# Side-chain swaps in a minibinder for a plasmid recombination enzyme

The target is the plasmid recombination enzyme of Dolosigranulum pigrum.

Target sequence: MSHSILRVERRKNAMNWHAIEGHVERKTEDYSNKDIDHNRTHLNYDLINNKWPYYFQRIRERIADGYNGKRKIRSDAVRLVDGLVTNDESIFDDKSPEQVKQFFDDSLEFLKEKYGEKNIVYAKVHLDEKTPHMHFGFVPLTKDG

Starting binder: QRFLTWSEIVEAAESVAARLRRRLEGAPSAIVQAKPDRDGATTVASAPGRPPTPEDLERYRPRPDRQ

Structure prediction before any mutation:
């Protein structure tokens, strides 16, 4: 029937981080995604506030602040997990903006509890496509730093 | 302090998904999609995905044990 969907994906390459930022922040006009309604992009909103504007800075600075191991970080260490929270399209059709906002606020809160608030480097709700969804990303350090 | 393993990341995602199950009226279940890694060649230029299709959901289900 209908499901809430939580996706997680490892993103090893910094070029992926740049591409993710371009998509999540709508920094490029013409991705191949024809489902974007340009008239609705202003409705998208951030759920977190990070002092660094660029995703690569957020990731780098979080690791510099949080990683205190004596060993060198391996070259193949995964530094970003990229994720998505959504539901089947039909579930959102009869929900108020407030109900949608509350769902994503709750979702982020659960993510903060499990992955660590400091480790989450972006969380943005997109309302300019067919189905509301939240993009999020975290540096997969232990949450207690 | 240290990096989480993929197993730890996925286990935490399952815990989050369990809490999502009743947060939106009409969505009684939640599904975790954990994309396999080590495919470094296929996803380098991919943007974050669209909502999953039925085929995506089937792709992530555990396979039966092969004999």
């Amino acid at each position: 029937m209908s499901h809430s969907i939580l996706r997680v994906e490892r993103r090893k390459n910094a070029m992926n981080w740049h591409a993710i930022e371009g998509h999540v922040e709508r920094k490029t006009e013409d991705y191949s995604n024809k489902d974007i309604d340009h008239n609705r992009t202003h409705l998208n909103y951030d759920l977190i506030n990070n002092k660094w504007p660029y995703y690569f800075q957020r990731i780098r600075e979080r690791i510099a602040d949080g990683y205190n191991g004596k060993r060198k970080i391996r070259s193949d260490a995964v530094r970003l997990v990229d994720g998505l929270v959504t539901n089947d399209e039909s579930i959102f059709d009869d929900k108020s903006p407030e109900q949608v906002k509350q769902f994503f606020d709750d979702s982020l809160e659960f993510l903060k509890e499990k992955y660590g608030e400091k480790n989450i480097v972006y969380a943005k709700v997109h309302l300019d496509e067919k189905t509301p969804h939240m993009h999020f990303g975290f540096v997969p350090l232990t949450k207690d730093g | 302090q240290r990096f989480l393993t993929w197993s730890e990341i996925v286990e935490a995602a399952e815990s989050v998904a369990a809490r999502l199950r009743r947060r939106l009226e009409g969505a009684p279940s939640a599904i975790v999609q954990a994309k396999p890694d080590r495919d470094g060649a296929t996803t380098v230029a991919s943007a974050p995905g669209r909502p999953p299709t039925p085929e995506d959901l089937e792709r992530y289900r555990p396979r039966p044990d092969r004999q």

All structures and binding effects described here are computed, and none has been tested by experiment.

## Step 1: alanine 27 to serine, glutamine 33 to serine, alanine 47 to phenylalanine

The binder bearing these swaps is predicted to stick about as well as the starting design, which remains the working design. Binder strand residue Gln33 pairs its backbone with target Leu6 and Val8 and lies against Ile5 and Arg7, while loop residue Ala27 touches target Ile91. The serines keep none of this, and Phe47 finds no partner. The binder repositions and gains contacts through its Trp6 and Ile9, which may compensate.

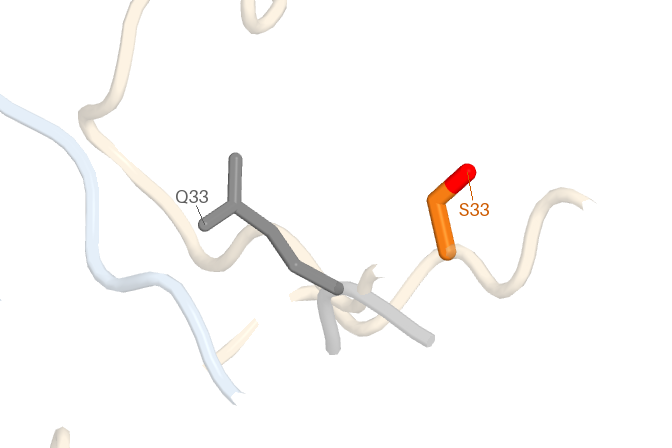
Glutamine 33 to serine, with old side chains gray, new ones orange and target residues blue throughout the close-ups, though none of the target is near enough to draw here. These views use one predicted model apiece and draw its polar contacts as dashes; some don't hold up in repeat predictions, and the text doesn't count them.

## Step 2: valine 16 to asparagine, glutamate 25 to arginine, proline 28 to leucine

Should the binder carry these swaps, its predicted affinity will fall sharply. Val16, on the binder's first helix, nestles among target Leu6, Phe110, Leu111 and Lys114. A polar amide in that greasy patch is a plausible culprit, but the variant cannot be placed reliably on the target. Blame could also lie at Glu25, whose backbone bonds to target Lys95, or Pro28, which grazes target Ser2.

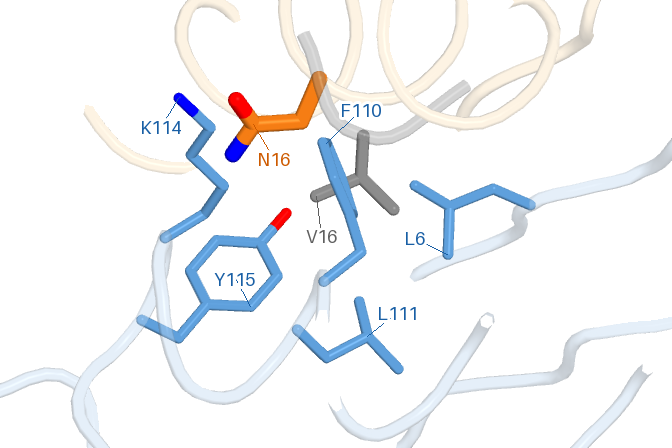
Valine 16 to asparagine, with target Leu6, Phe110, Leu111 and Lys114.

## Step 3: phenylalanine 3 to tyrosine, tryptophan 6 to lysine, proline 48 to leucine

This variant shows poorer predicted binding. In the binder's opening loop, Tyr3 keeps target Ile73, Pro140 and Leu141 but loses Ile63 and Tyr67. Lys6 gives up target Val8 and brings a positive charge beside target Arg10, where repulsion is likely. Leu48 abandons the proline's contacts with target Ile20 and His23. Any of these could contribute.

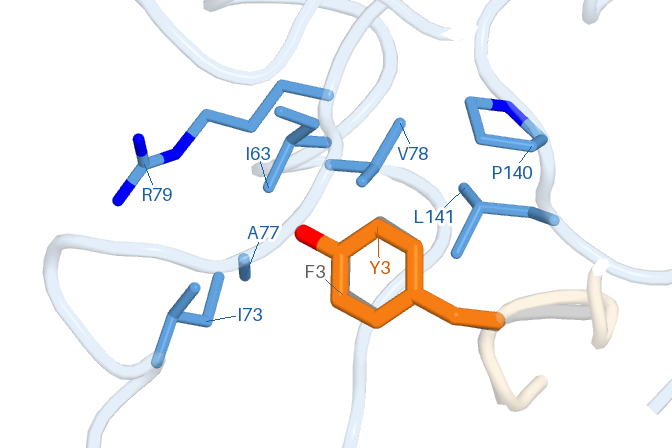
Phenylalanine 3 to tyrosine, with target Ile63, Ile73, Pro140 and Leu141.

## Step 4: arginine 2 to lysine, leucine 24 to arginine, alanine 34 to isoleucine

With these swaps, the modeled complex seems more loosely bound. Leu24, late in the binder's first helix, rests against target Ile91, Phe92, Lys95 and Phe103. Arginine retains only Ile91, suggesting that a charge suits this largely hydrophobic spot badly. Lys2 preserves the backbone pairing with target Thr142, and Ile34 loses the alanine's faint touch on target Val8.

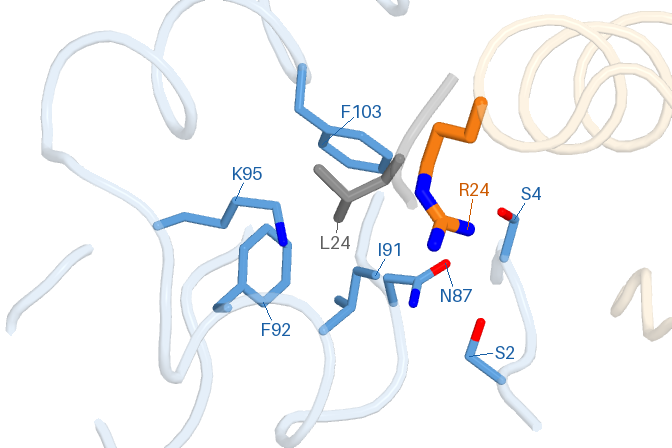
Leucine 24 to arginine, with target Ile91, Phe92, Lys95 and Phe103.

## Step 5: tryptophan 6 to alanine, arginine 19 to methionine

The binder bearing this pair is expected to hold on about as well as the working design, which stays unchanged. Ala6 still touches target Arg10, though not Val8. Met19 forfeits a salt bridge to target Glu113 but lies against Phe110 and Lys114. Neither the large ring nor the salt bridge appears essential.

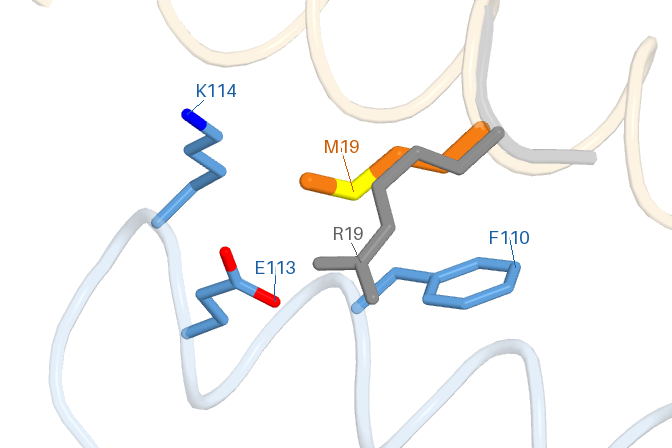
Arginine 19 to methionine, with target Phe110, Glu113 and Lys114.

## Step 6: leucine 20 to asparagine, glutamine 33 to phenylalanine, arginine 50 to glutamate

Should the binder carry these swaps, its computed affinity will hold roughly steady, so none is kept. Helix residue Asn20 loses target Phe110 but stays against Phe103 and hydrogen-bonds to Ser107, which may offset the cost of its polarity. Phe33 preserves the strand pairing without the hydrogen bond to target Arg7. Loop residue Glu50 settles against target Met1.

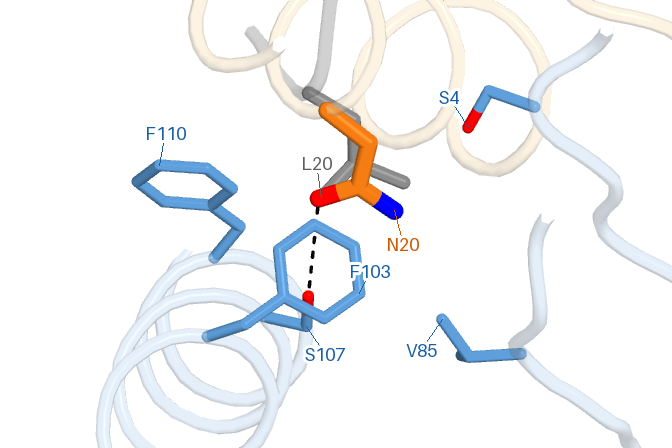
Leucine 20 to asparagine, with target Phe103, Ser107 and Phe110.

## Step 7: valine 44 to isoleucine, serine 46 to alanine, aspartate 56 to glutamate

This variant shows better predicted binding and becomes the working design. None of the old residues has a lasting target contact. Now the pose shifts and the binder's second strand pairs with the target: Ile44 bonds backbone to backbone with target Leu6 and also packs against it, while Ala46 pairs with target Ser4. Glu56, on the second helix, reaches target His3. Because the new hydrogen bonds use the backbone, the side chains probably help indirectly, by favoring this arrangement.

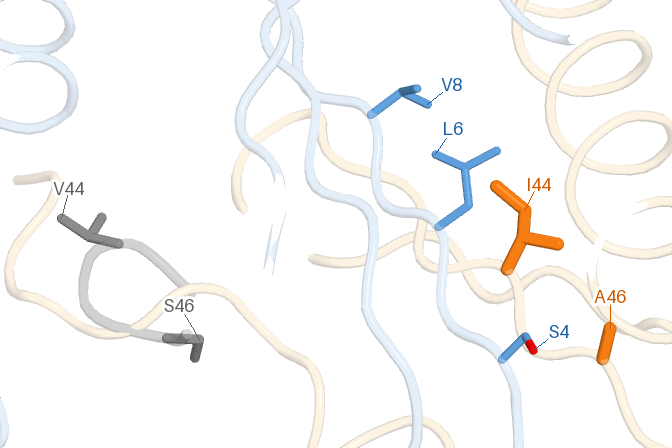
Valine 44 to isoleucine and serine 46 to alanine, with target Ser4, Leu6 and Val8.

## Step 8: alanine 12 to glutamate, leucine 24 to phenylalanine, aspartate 65 to leucine

With these swaps, the complex is predicted to be more loosely bound. Helix residue Ala12 sits against target Lys114 and Tyr115. Glutamate keeps only Tyr115 and forms no salt bridge with the lysine. Phe24 touches target Ile91 and Phe103 just as leucine does, so its bulk adds no partner, and position 65 stays off the target. The contacts single out no clear cause.

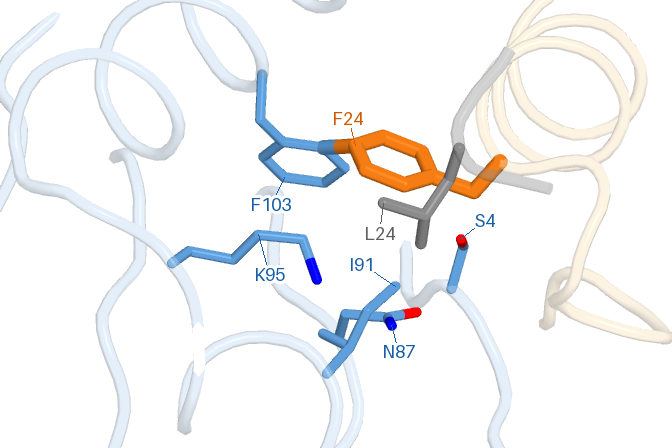
Leucine 24 to phenylalanine, with target Ile91 and Phe103.

## Step 9: leucine 24 to glutamate, aspartate 65 to glutamate

The binder bearing both glutamates is predicted to stick far worse than the working design. Glu24 keeps target Ile91 but loses Phe103, while Glu65 gains a hydrogen bond to target His23. Position 24 is the likelier cause. Every replacement so far has come in a weaker variant, suggesting that both leucine's shape and its hydrophobicity matter.

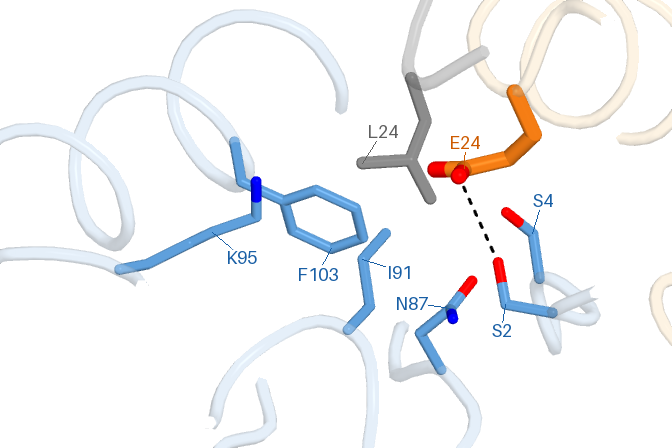
Leucine 24 to glutamate, with target Ile91 and Phe103.

## Step 10: phenylalanine 3 to tryptophan, arginine 21 to proline, arginine 66 to leucine

Should the binder carry these swaps, its predicted affinity will barely move, and the working design stands. Trp3 loses target Tyr67 but spreads onto Ile63, Ala77 and Arg79. Pro21 still touches target Ser4, yet drops the hydrogen bond to target Ser2 and may strain the binder's helix. Leu66 loses a glancing contact with target His23. Gains and losses may cancel.

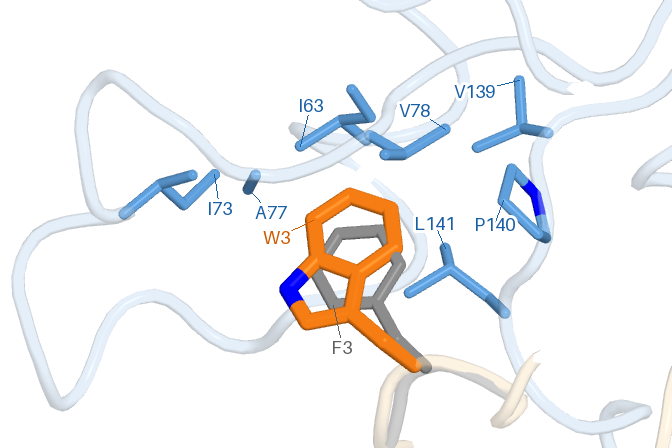
Phenylalanine 3 to tryptophan, with target Ile63, Ile73, Ala77, Pro140 and Leu141.

## Step 11: aspartate 37 to asparagine, alanine 46 to proline, arginine 59 to methionine

This variant shows poorer computed binding and adopts a different pose. Proline has no backbone amide hydrogen, making it an awkward strand partner, and Pro46 leaves target Ser4 for His23. Neutral Asn37 loses the salt bridge to target Arg7 and lies against Arg10 and Lys12 instead. Position 59 stays clear of the target. Either lost anchor could explain the decline.

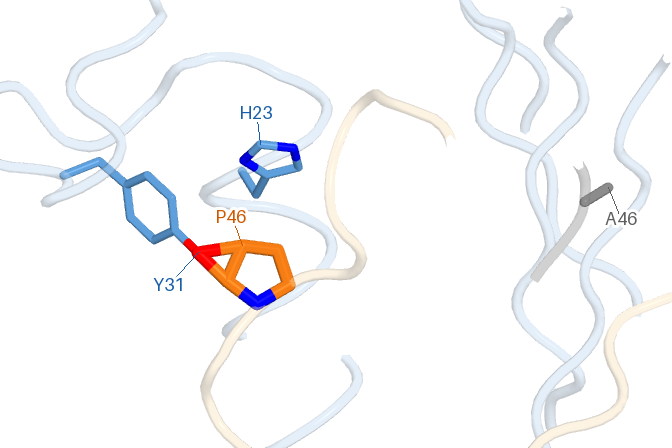
Alanine 46 to proline, with target His23 and Tyr31.

## Step 12: threonine 42 to valine, arginine 50 to glutamate

With this pair, the modeled complex seems more tightly bound, and both swaps join the working design. Val42 keeps threonine's backbone pairing with target Val8, and its branched, nonpolar side chain suits a strand. Glu50 only brushes target Met1, which the arginine rests against. These contacts do not explain the gain, though binder Gln1 newly pairs with target Gly66.

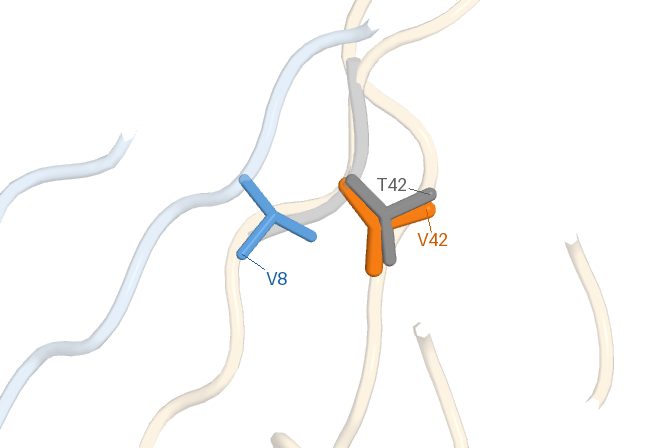
Threonine 42 to valine, with target Val8.

## Step 13: phenylalanine 3 to leucine, tryptophan 6 to asparagine, alanine 46 to histidine

The binder bearing these swaps is expected to stick far worse than the working design. Leu3 loses target Tyr67, and Asn6 loses target Val8 while hydrogen-bonding to Arg10. His46 still pairs with target Ser4. Earlier variants tolerate losing either Tyr67 or Val8, so the drop may reflect removing both aromatic rings together, or crowding by the histidine.

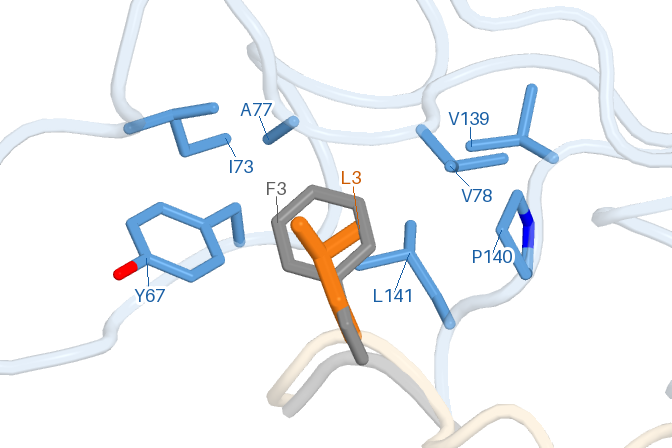
Phenylalanine 3 to leucine, with target Tyr67, Ile73, Pro140 and Leu141.

## Step 14: arginine 38 to leucine, threonine 43 to arginine

Should the binder carry this pair, its predicted affinity will fall steeply. Loop residue Arg38 forms a salt bridge with target Glu9, despite the nearby positive charges of target Arg7 and Arg11. Leucine cannot replace it. Thr43 skims target Ile5, Leu6 and Arg7, whereas Arg43 makes no lasting contact. The lost bridge and the removal of a strand-favoring threonine may both hurt.

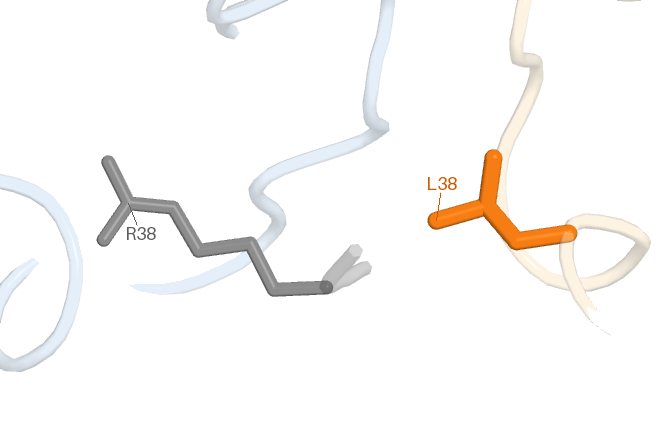
Arginine 38 to leucine, with no target residue near enough to draw.

## Step 15: arginine 2 to lysine, leucine 20 to isoleucine, arginine 21 to glutamate

This variant shows better predicted binding and takes over as the working design. Ile20 keeps target Phe103, Ser107 and Phe110, trading Asp106 for Ser4. Arg21 already hydrogen-bonds to target Ser2, but Glu21 bonds to Ser4 as well, through both its side chain and its backbone. Carboxylates are good acceptors for serine hydroxyls, and binder Glu25 now engages target Ser2 too. Lys2 maintains the backbone bonds to target Thr142.

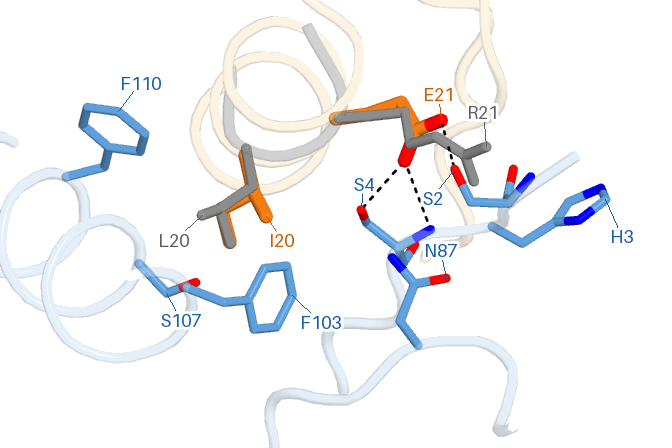
Leucine 20 to isoleucine and arginine 21 to glutamate, with target Ser2, Ser4, Phe103, Ser107 and Phe110.

## Step 16: lysine 2 to arginine, arginine 22 to valine, isoleucine 31 to glutamate

With these swaps, the complex is predicted to be about as tightly bound, and the working design is retained. Arg2 adds packing against target Thr142 to the same backbone bonds, while positions 22 and 31 stay off the target. This suggests that the previous gain owes more to positions 20 and 21 than to the lysine.

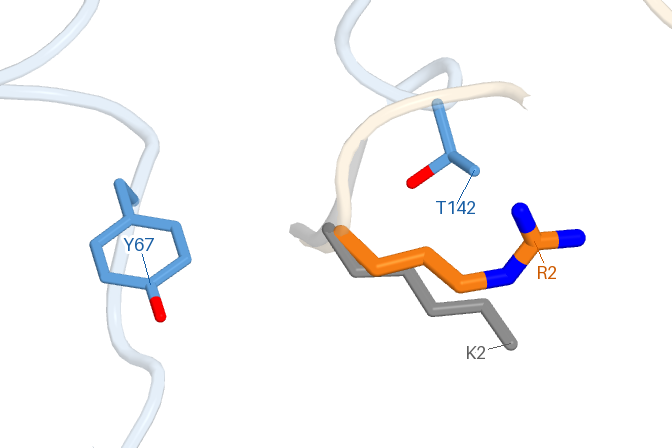
Lysine 2 to arginine, with target Tyr67 and Thr142.

## What the predictions favor

The best design combines the swaps from steps 7, 12 and 15. It is predicted to bind far better than the starting binder, through a confidently modeled interface.

Final binder: QKFLTWSEIVEAAESVAARIERRLEGAPSAIVQAKPDRDGAVTIAAAPGEPPTPEELERYRPRPDRQ

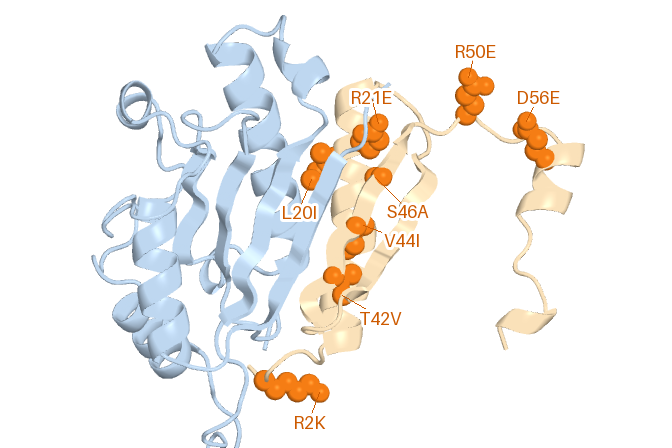
The final complex, with the target pale blue, the binder pale orange and the changed side chains as orange spheres.

Since the swaps come in groups, preferences at single positions are inferences. The predictions favor a hydrophobic face on the binder's first helix, with Val16 against target Leu6, Phe110 and Leu111, and Ile20 and Leu24 against target Phe103. They also favor an aromatic residue at binder position 3, beside target Ile73, Pro140 and Leu141, with the neighboring backbone bonded to target Pro140 and Thr142.

Along the target's first strand, they favor backbone pairing of binder Val42, Ile44 and Ala46 with target Val8, Leu6 and Ser4. Polar residues do well where they have partners: binder Glu21 with target Ser2 and Ser4, Asp37 with target Arg7, and Arg38 with target Glu9.

The changes to avoid in the binder appear to be a polar residue at 16, charge or extra bulk at 24, proline at 46, a positive charge at 6 beside target Arg10, and the loss of both aromatic rings at 3 and 6.